The target is a DUF6965 domain-containing protein from Bacteroides.

Target sequence: MAQHTYDEESVQELLGWAKKMLETKNYPTEKYQVNACTSIIDGKLYLESLISMISKNWENPTFHPTIEQLWEYREKWEGQKE

Starting antibody Fv, with heavy chain (HC) and light chain (LC) each numbered sequentially: VH: QVQLQESGPGLVKPSETLSLTCTVSGFSIRFDLWHWVRQAPGKGLEWLGVIYPSGYTEYNTPFTSRLTISVDTSKNQFSLKLSSVTAADTAVYYCARQDTVAFDHWGQGTLVTVSS VL: EIVLTQSPDFQSVTPKEKVTITCRASQSVRSYLHWYQQKPDQSPKLLIKHASTLESGIPSRFSGSGSGTDFTLTINSLEAEDAATYYCQQSYKYPFTFGQGTKLEIK

Backbone model:
């Protein structure tokens, strides 16, 4: 059983949230560490890359890890607001 | 236009580490999936692994203990390290882009020979 | 691991004939099956993606069909330049795998 659903409704809701974050400029401007990776990416570029890959590929199971990354990002962001 | 180019030493001694870099031009590495594939002389294609822009990786089963794929988004490059090589690791090594479902762009390939 | 078995391993073919190469998967890959052409000393070139979608710039004499476990690459009216090795590849489930290849030669 999957931890999250990857159906169209769930994915489009997640993408809608991410696009709104870009439109309202609600993203970090500092370093953002990804999976203990040494890469450093701008918060805007991070959201843009996830939106682009997910919009194109959400039906392809090999992009489920990309969808999970956006869910993880949203959880961190919403936790910080509290 | 998207271009991929492999670089690295063509000769590696047994038991040492094979190290290659793929330089991507004409496209930002942040937006797709990036693969390594190899081909021993006279043999078929063998998938080695993939790296996501996030740093997430998947490796082919025989290589999980020896293979490391990494990405450097600031240089628009991704890399391969294969430790403890033997003559069986002699092959042409290709880097490739996965745009949606398939490998639509490939590097020219680089022959790596493992020899004393 | 999903094993892809191509048939035939080798075929010598007269120009202008129709050629059919098959790829059988050990379990369903839905439509995540792709075809590549490789000429000697060259990188593989994508021909068909997602079972049946012709890649931009590939001649229309190439076509692909199938879903699930059984897939076919067809070359209608073979040209001399089509002499190459052909590989199927699945991208449904890690590890990604290739078929063993089919070498086509021109008589």
């Amino acid at each position: 059983m999957a931890q999250h659903t990857y159906d169209e409704e769930s994915v489009q809701e997640l993408l809608g949230w991410a696009k709104k974050m870009l439109e309202t400029k609600n993203y970090p401007t500092e370093k953002y560490q990804v999976n203990a990776c040494t890469s450093i990416i701008d918060g805007k570029l991070y959201l843009e890359s996830l939106i682009s890959m997910i919009s194109k590929n959400w039906e392809n199971p090999t992009f489920h890890p990309t969808i999970e990354q956006l869910w993880e990002y949203r959880e961190k962001w919403e936790g910080q607001k509290e | 236009q998207v271009q991929l180019q492999e670089s690295g030493p063509g000769l590696v001694k047994p038991s040492e580490t094979l190290s290659l870099t793929c330089t991507v031009s004409g496209f930002s590495i942040r937006f797709d999936l990036w693969h390594w594939v190899r081909q021993a002389p006279g043999k078929g294609l063998e998938w080695l692994g993939v790296i996501y822009p996030s740093g997430y990786t998947e490796y082919n089963t025989p290589f999980t203990s020896r293979l490391t794929i990494s990405v450097d988004t600031s240089k628009n490059q991704f890399s391969l390290k294969l430790s403890s090589v033997t003559a069986a690791d002699t092959a042409v090594y290709y880097c490739a882009r996965q745009d949606t479902v398939a490998f639509d762009h490939w590097g020219q390939g680089t022959l790596v020979t493992v020899s004393s | 691991e999903i094993v892809l078995t191509q048939s035939p391993d080798f075929q010598s073919v007269t120009p202008k004939e129709k050629v059919t190469i098959t790829c059988r998967a050990s379990q369903s890959v839905r439509s995540y099956l792709h075809w590549y052409q490789q000429k000697p000393d060259q990188s593989p070139k994508l021909l068909i993606k997602h079972a049946s979608t012709l890649e931009s710039g590939i001649p229309s004499r190439f076509s692909g069909s199938g879903s699930g476990t059984d897939f076919t690459l067809t070359i209608n009216s073979l040209e001399a330049e089509d002499a190459a090795t052909y590989y199927c590849q699945q991208s449904y489930k890690y590890p990604f795998t290739f078929g063993q290849g089919t070498k086509l030669e021109i008589k």

All structures and binding outcomes here are computed predictions, and none has been measured in an experiment.

## HC R30Y

HC Arg30, in CDR-H1 of the starting design, rests against target Leu45. With R30Y, the predicted grip on the target tightens. The tyrosine keeps that contact and also reaches target Ile41, while the backbone of framework residue HC Val71 gains a hydrogen bond to target Thr38. An aromatic ring probably suits this hydrophobic patch better than a flexible, charged side chain. The mutant becomes the incumbent, the design on which the next change is made.

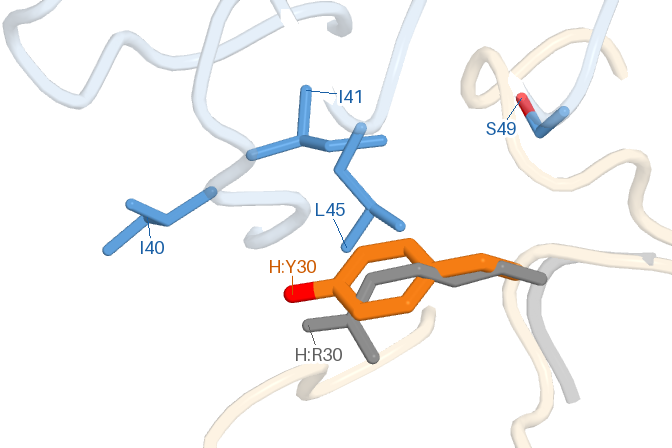
HC R30Y near target Ile41 and Leu45, with the old side chain in gray, the new one in orange and target residues in blue. Dashes in these pictures mark polar contacts in a single prediction; the discussion ignores those that don't recur across predictions.

## HC Y30S

Y30S puts serine in place of HC Tyr30, which lies on target Ile41 and Leu45. Modelled target engagement is reduced relative to the incumbent. Serine touches only target Leu45, and the bond from HC Val71 to target Thr38 disappears. The side chain seems too short to span the patch, and tyrosine stays.

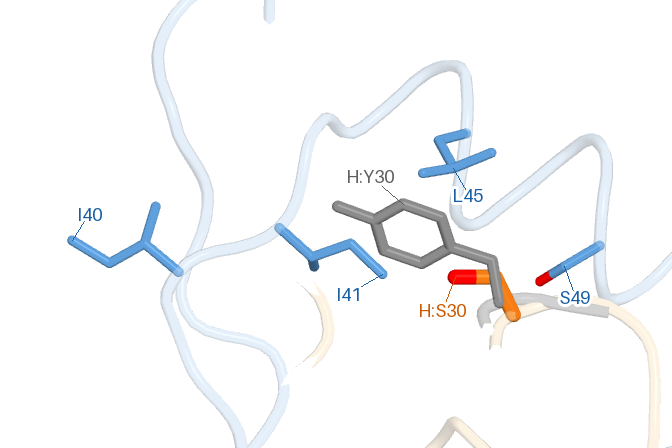
HC Y30S with target Ile40, Ile41, Leu45 and Ser49.

## HC S54N

HC Ser54, in CDR-H2, contacts target Tyr46 and Gln69. After S54N, predicted binding remains comparable, so the incumbent stands. Asparagine still touches target Gln69, and its backbone bonds to target Asn35.

The antibody also shifts. LC Arg30 gains a salt bridge to target Glu59 and LC Tyr32 a hydrogen bond to target Asn57, while HC Tyr30 leaves target Leu45 and HC Phe31 leaves target Glu48 and Ser52. These gains and losses may cancel.

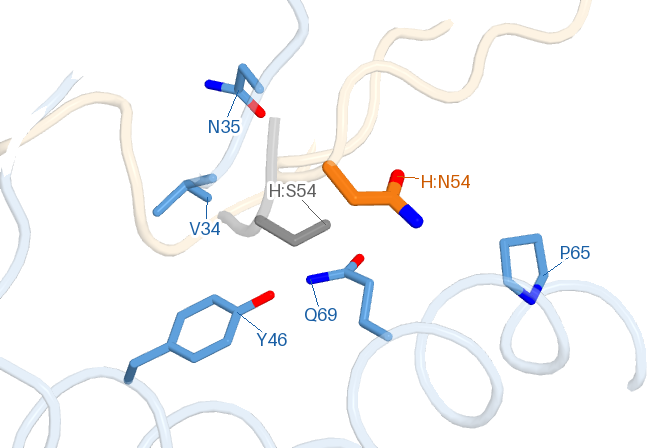
HC S54N beside target Asn35, Tyr46 and Gln69.

## HC Y52T

HC Tyr52, in CDR-H2, hydrogen-bonds to the backbone of target Thr62 and leans on target Pro65. Y52T is predicted to be a setback. Threonine trades both interactions for a contact with target Met53, and the backbone of HC Thr100 loses its bond to target Asn60. Tyrosine is retained, its advantage probably being a ring that packs while holding a hydroxyl far from the loop.

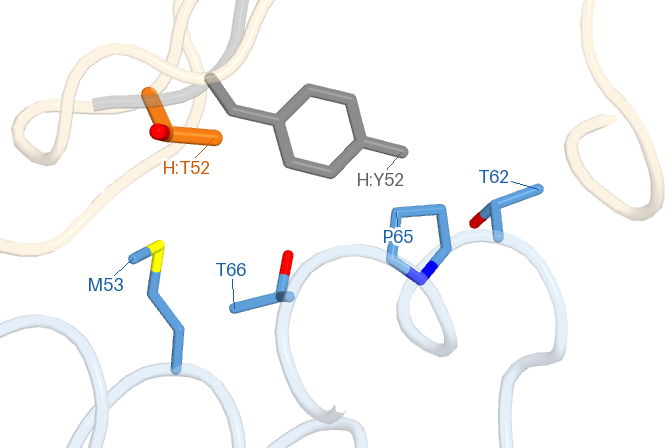
HC Y52T with target Met53, Thr62 and Pro65.

## HC Q98L

HC Gln98, in CDR-H3, only grazes target Asn60, Thr62 and Phe63. The Q98L mutant has a tighter computed grip on the target. Leucine settles against target Phe63, and the backbone of LC Ser91 gains a hydrogen bond to target Thr62. The salt bridge from HC Asp32 to target Lys56 is lost, as are the contacts of LC Tyr94 and LC Phe96 with target Thr62.

A nonpolar partner for the phenyl ring apparently outweighs those losses. The incumbent is now HC R30Y+Q98L.

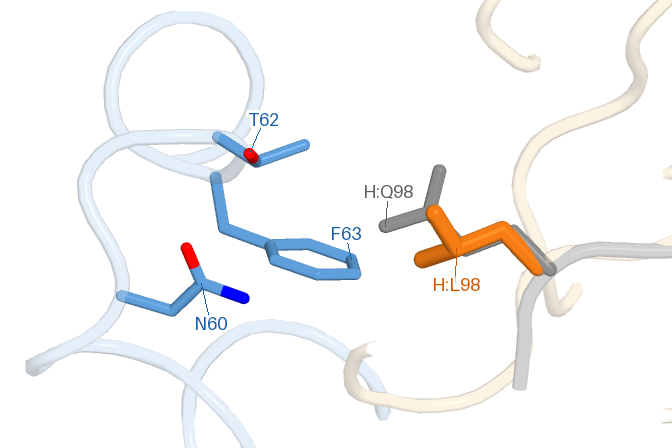
HC Q98L near target Asn60, Thr62 and Phe63.

## HC L33M

HC Leu33, in CDR-H1, also sits against target Phe63. The predicted effect of L33M is a large drop in engagement relative to the incumbent. Methionine still reaches the ring, but HC Leu98 no longer does. Shape may therefore matter as much as hydrophobicity here, with branched leucine letting both side chains share the ring. The change is dropped.

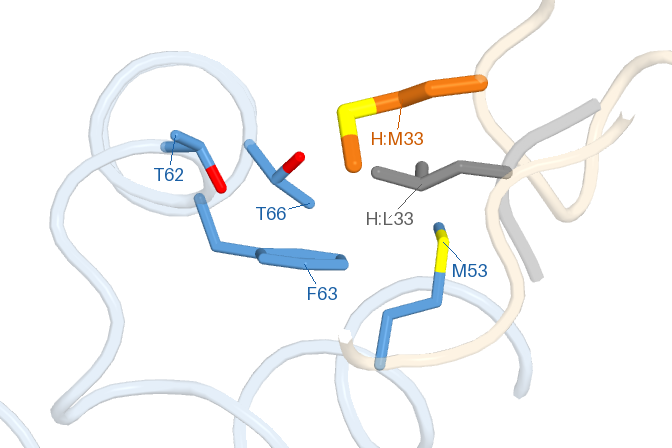
HC L33M with target Met53, Phe63 and Thr66.

## HC D99L

HC Asp99, in CDR-H3, forms a salt bridge with target Lys56. After D99L, predicted binding deteriorates sharply. The mutant cannot be placed reliably on the target, so its contacts are unknown. A likely cause is that the lysine, already parted from HC Asp32, loses its remaining charge partner on the antibody. Aspartate stays.

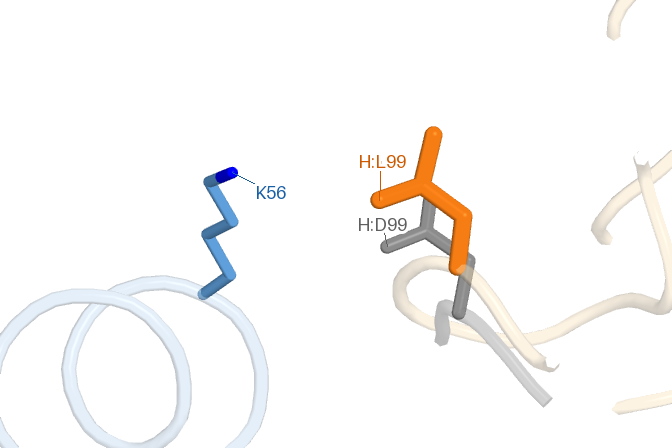
HC D99L and target Lys56.

## HC S28I

HC Ser28, in CDR-H1, makes only glancing contact with target Leu45. The predictions mark S28I as a setback, and it is not kept. Isoleucine finds no stable partner, and the antibody moves. LC Arg30 pairs with target Glu59 and LC Tyr32 bonds to target Asn57, but HC Phe31, HC Leu33 and HC Pro53 come away from target Ser52, Phe63 and Met53, respectively. The lost packing may be the cost, though the contacts do not explain the movement itself.

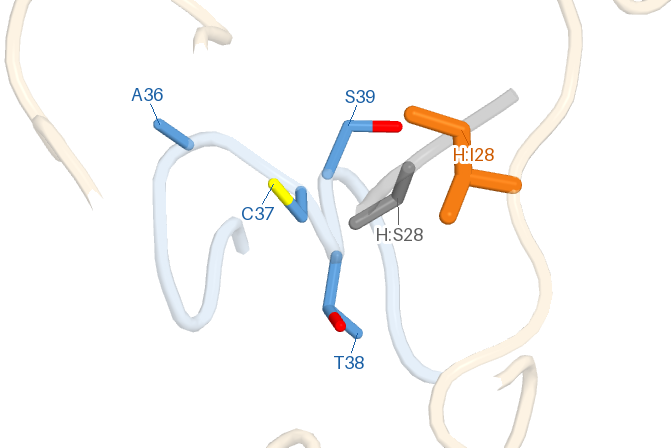
HC S28I with target Ala36 to Ser39, the old binder superimposed on the new pose.

## HC Y52V

Y52V replaces HC Tyr52, which bonds to the backbone of target Thr62 and covers target Pro65. The modelled grip loosens greatly. Valine, like threonine, touches target Met53 instead. Some contacts appear elsewhere, including the salt bridge from HC Asp32 to target Lys56, but HC Pro53 leaves target Met53, HC Ser54 loses packing with target Gln69, and LC Ser91 loses its bond to target Thr62. A short side chain again seems unable to stand in for tyrosine, which remains.

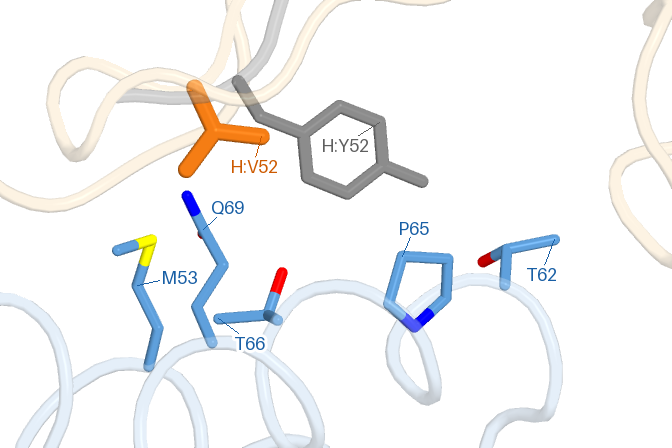
HC Y52V among target Met53, Thr62, Pro65 and Gln69.

## HC S54R

In the incumbent, HC Ser54 touches target Tyr46 and Gln69, hydrogen-bonds to the latter, and bonds through its backbone to target Asn35. S54R strongly reduces predicted engagement. Arginine lies along target Tyr46, Leu50 and Gln69 and bonds to target Ser49, but serine's hydrogen bonds are gone. Although other contacts form elsewhere, arginine's bulk or positive charge may fit poorly here. The incumbent holds.

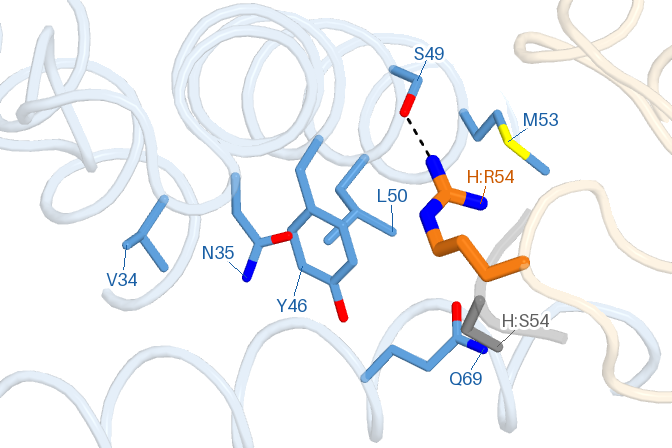
HC S54R with target Tyr46, Ser49, Leu50 and Gln69.

## HC G55D

HC Gly55, in CDR-H2, brushes target Asn35 and Cys37. Computed binding deteriorates after G55D, and glycine stays. Aspartate adds a hydrogen bond to target Ser39, and LC Tyr32 adds one to the backbone of target Glu59, so the contacts do not account for the result. The loop may need backbone angles that glycine adopts most easily.

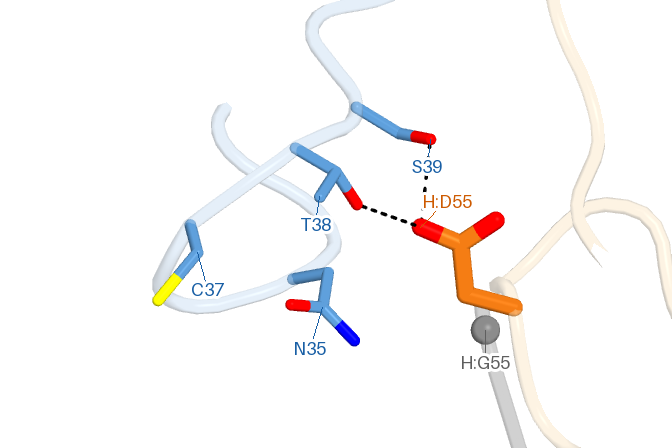
HC G55D beside target Asn35, Cys37 and Ser39.

## HC Y30S with HC Leu98 in place

Y30S is now made in a design where HC Tyr30 rests on target Ile41 and bonds through its backbone to target Ser49. It is again a predicted setback. Serine exchanges these contacts for one with target Leu45, while HC Thr73 gains a bond to the backbone of target Ile40. Serine misses target Ile41 in both backgrounds, which suggests that reaching it matters. Tyrosine is kept.

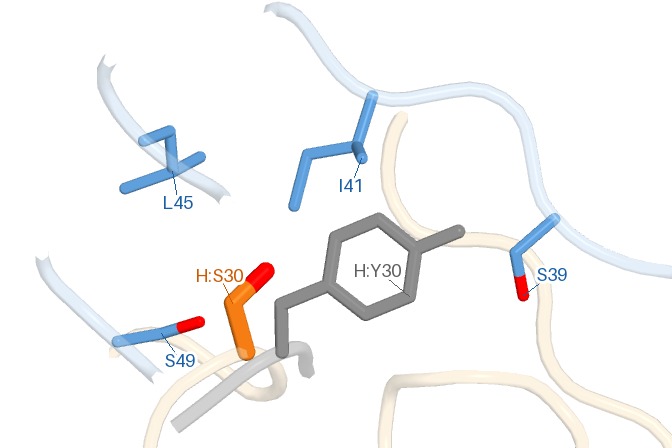
HC Y30S near target Ser39, Ile41, Leu45 and Ser49.

## LC S91Y

LC Ser91, in CDR-L3, hydrogen-bonds through its backbone to target Thr62. With S91Y, the predicted grip becomes much looser. The backbone keeps that bond and adds one to target Asn60, but the antibody repositions. HC Phe31 moves from target Ser52 to target Tyr46 and Ser49, HC Leu33 leaves target Phe63, and HC Pro53 leaves target Met53. Making room for the ring probably disturbs the HC packing, and the change is discarded.

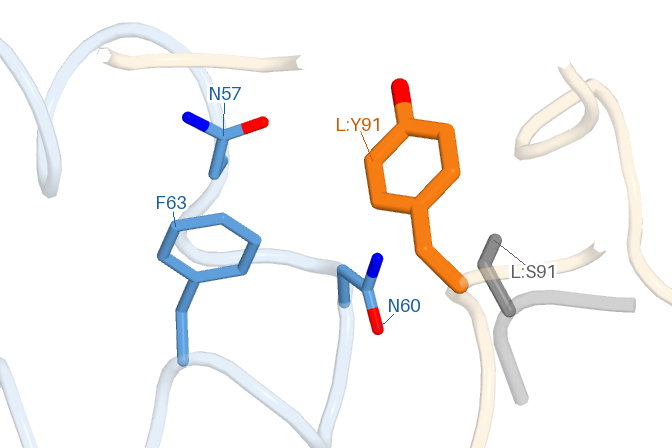
LC S91Y with target Asn57, Asn60 and Phe63.

## HC P53L

HC Pro53, in CDR-H2, lies against target Met53. P53L improves modelled engagement relative to the incumbent. Leucine instead contacts target Ile41 and Tyr46, its backbone bonds to target Thr38, and HC Thr73 gains a bond to the backbone of target Ile40. Leucine probably extends the hydrophobic cluster around HC Tyr30, and unlike proline it has a backbone NH available for hydrogen bonding. The incumbent becomes HC R30Y+P53L+Q98L.

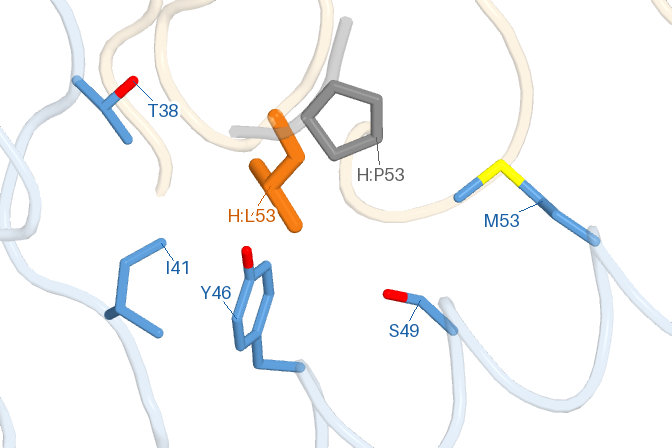
HC P53L among target Thr38, Ile41, Tyr46 and Met53.

## HC G55K

HC Gly55 now lightly touches target Asn35, Cys37 and Thr38. After G55K, predicted binding deteriorates severely. Lysine only skims the same residues, while HC Leu53 loses target Ile41 and HC Ser54 bonds to target Gln69 through its backbone instead of its side chain. Both charges have fared worse here, which points to a need for glycine's small size or flexibility. The incumbent is unchanged.

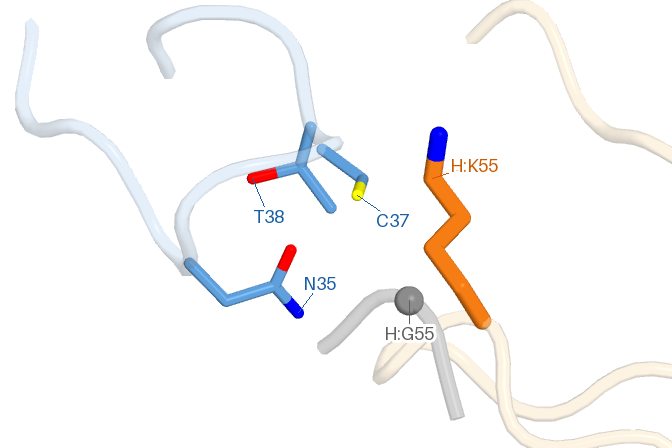
HC G55K beside target Asn35, Cys37 and Thr38.

## HC Y30D

In this incumbent, HC Tyr30 contacts target Ile41, Leu45 and Tyr46, bonds to the backbone of target Asp42, and uses its own backbone to bond to target Ser49. Y30D is expected to be a major setback, and it is not kept. No dependable arrangement of the complex emerges. Aspartate presumably cannot cover the hydrophobic patch, and its charge may be unwelcome near target Asp42.

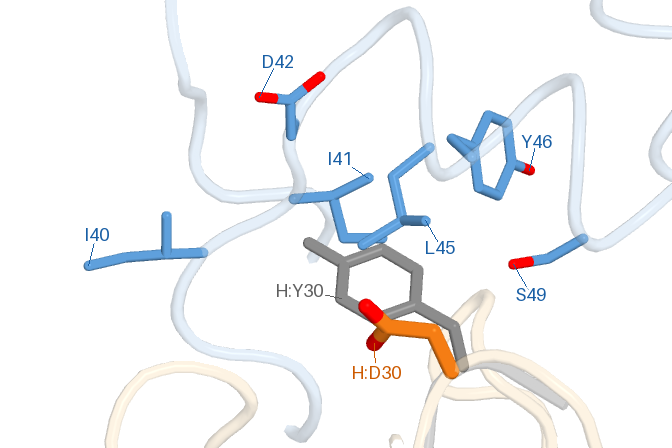
HC Y30D with target Ile41, Asp42, Leu45 and Tyr46.

## HC S54E

HC Ser54 now touches and hydrogen-bonds to target Gln69. The predicted grip of the S54E mutant neither tightens nor loosens, so serine stays. Glutamate preserves both interactions and adds contact with target Tyr46. That gain may be offset by the cost of partly burying a charge.

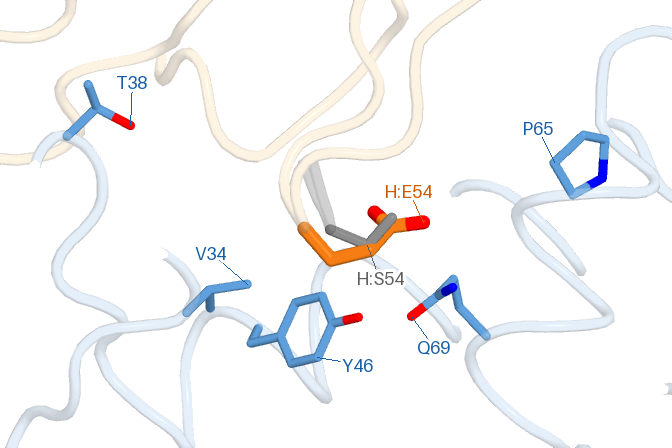
HC S54E near target Tyr46, Pro65 and Gln69.

## HC Y52Q

HC Tyr52 bonds to the backbone of target Thr62 and now rests on both target Pro65 and Gln69. With Y52Q, computed engagement falls far below that of the incumbent. Glutamine touches and bonds to target Thr66 instead, while HC Ser54 picks up target Tyr46 and LC Phe96 picks up target Thr62. A polar group without the ring's reach and flat surface appears insufficient, and tyrosine is retained.

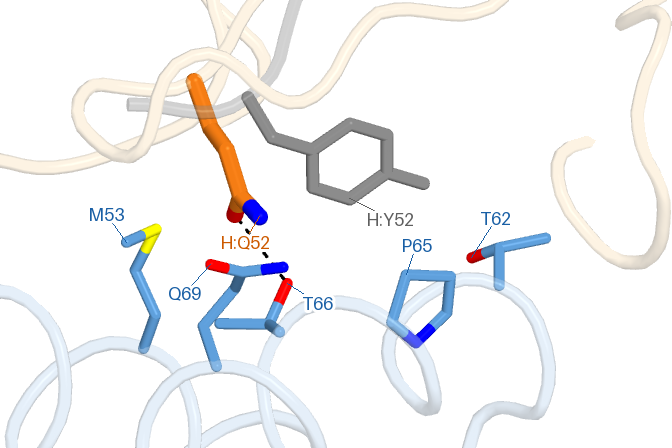
HC Y52Q with target Thr62, Pro65, Thr66 and Gln69.

## The final design

The best design overall is HC R30Y+P53L+Q98L. It is predicted to bind far better than the starting antibody, and its interface is modelled with confidence.

Final sequence: VH: QVQLQESGPGLVKPSETLSLTCTVSGFSIYFDLWHWVRQAPGKGLEWLGVIYLSGYTEYNTPFTSRLTISVDTSKNQFSLKLSSVTAADTAVYYCARLDTVAFDHWGQGTLVTVSS VL: EIVLTQSPDFQSVTPKEKVTITCRASQSVRSYLHWYQQKPDQSPKLLIKHASTLESGIPSRFSGSGSGTDFTLTINSLEAEDAATYYCQQSYKYPFTFGQGTKLEIK

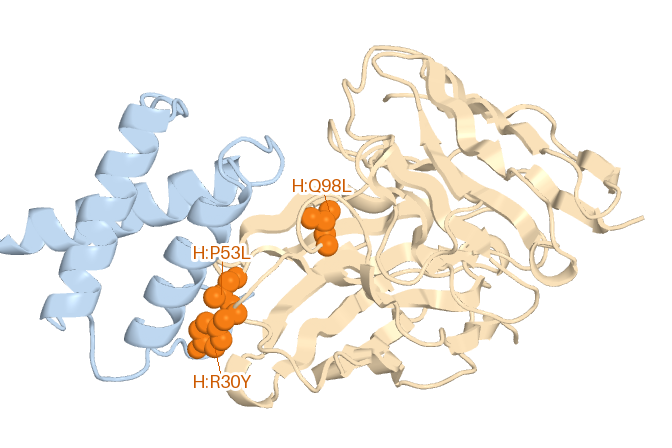
The whole final complex, with the target in pale blue, the binder in pale orange and the side chains changed by HC R30Y+P53L+Q98L as orange spheres.

## What this target wants from a binder

The predictions favor well-fitted nonpolar side chains over the target's hydrophobic patches. Around target Ile41, Leu45 and Tyr46, that means tyrosine at HC 30 and leucine at HC 53, with HC Phe31 alongside. At target Phe63, it means leucine at both HC 33 and HC 98.

They also favor keeping the polar anchors: the negative charge of HC Asp99 opposite target Lys56, and HC Tyr52 reaching past target Pro65 to the backbone of target Thr62. Glycine is preferred at HC 55, while HC 54, next to target Gln69, accepts serine, asparagine or glutamate. Framework residues HC Ser70, Val71 and Thr73 run along target Cys37 to Ile40, but no mutant tests their contribution.

The changes to avoid, on these predictions, are small or acidic residues at HC 30, methionine at HC 33, loss of the ring at HC 52, arginine at HC 54, charged residues at HC 55 and loss of the acid at HC 99. Added bulk at HC 28 or LC 91 is also disfavored, as it shifts the modelled antibody at the expense of existing packing, even though new polar contacts form.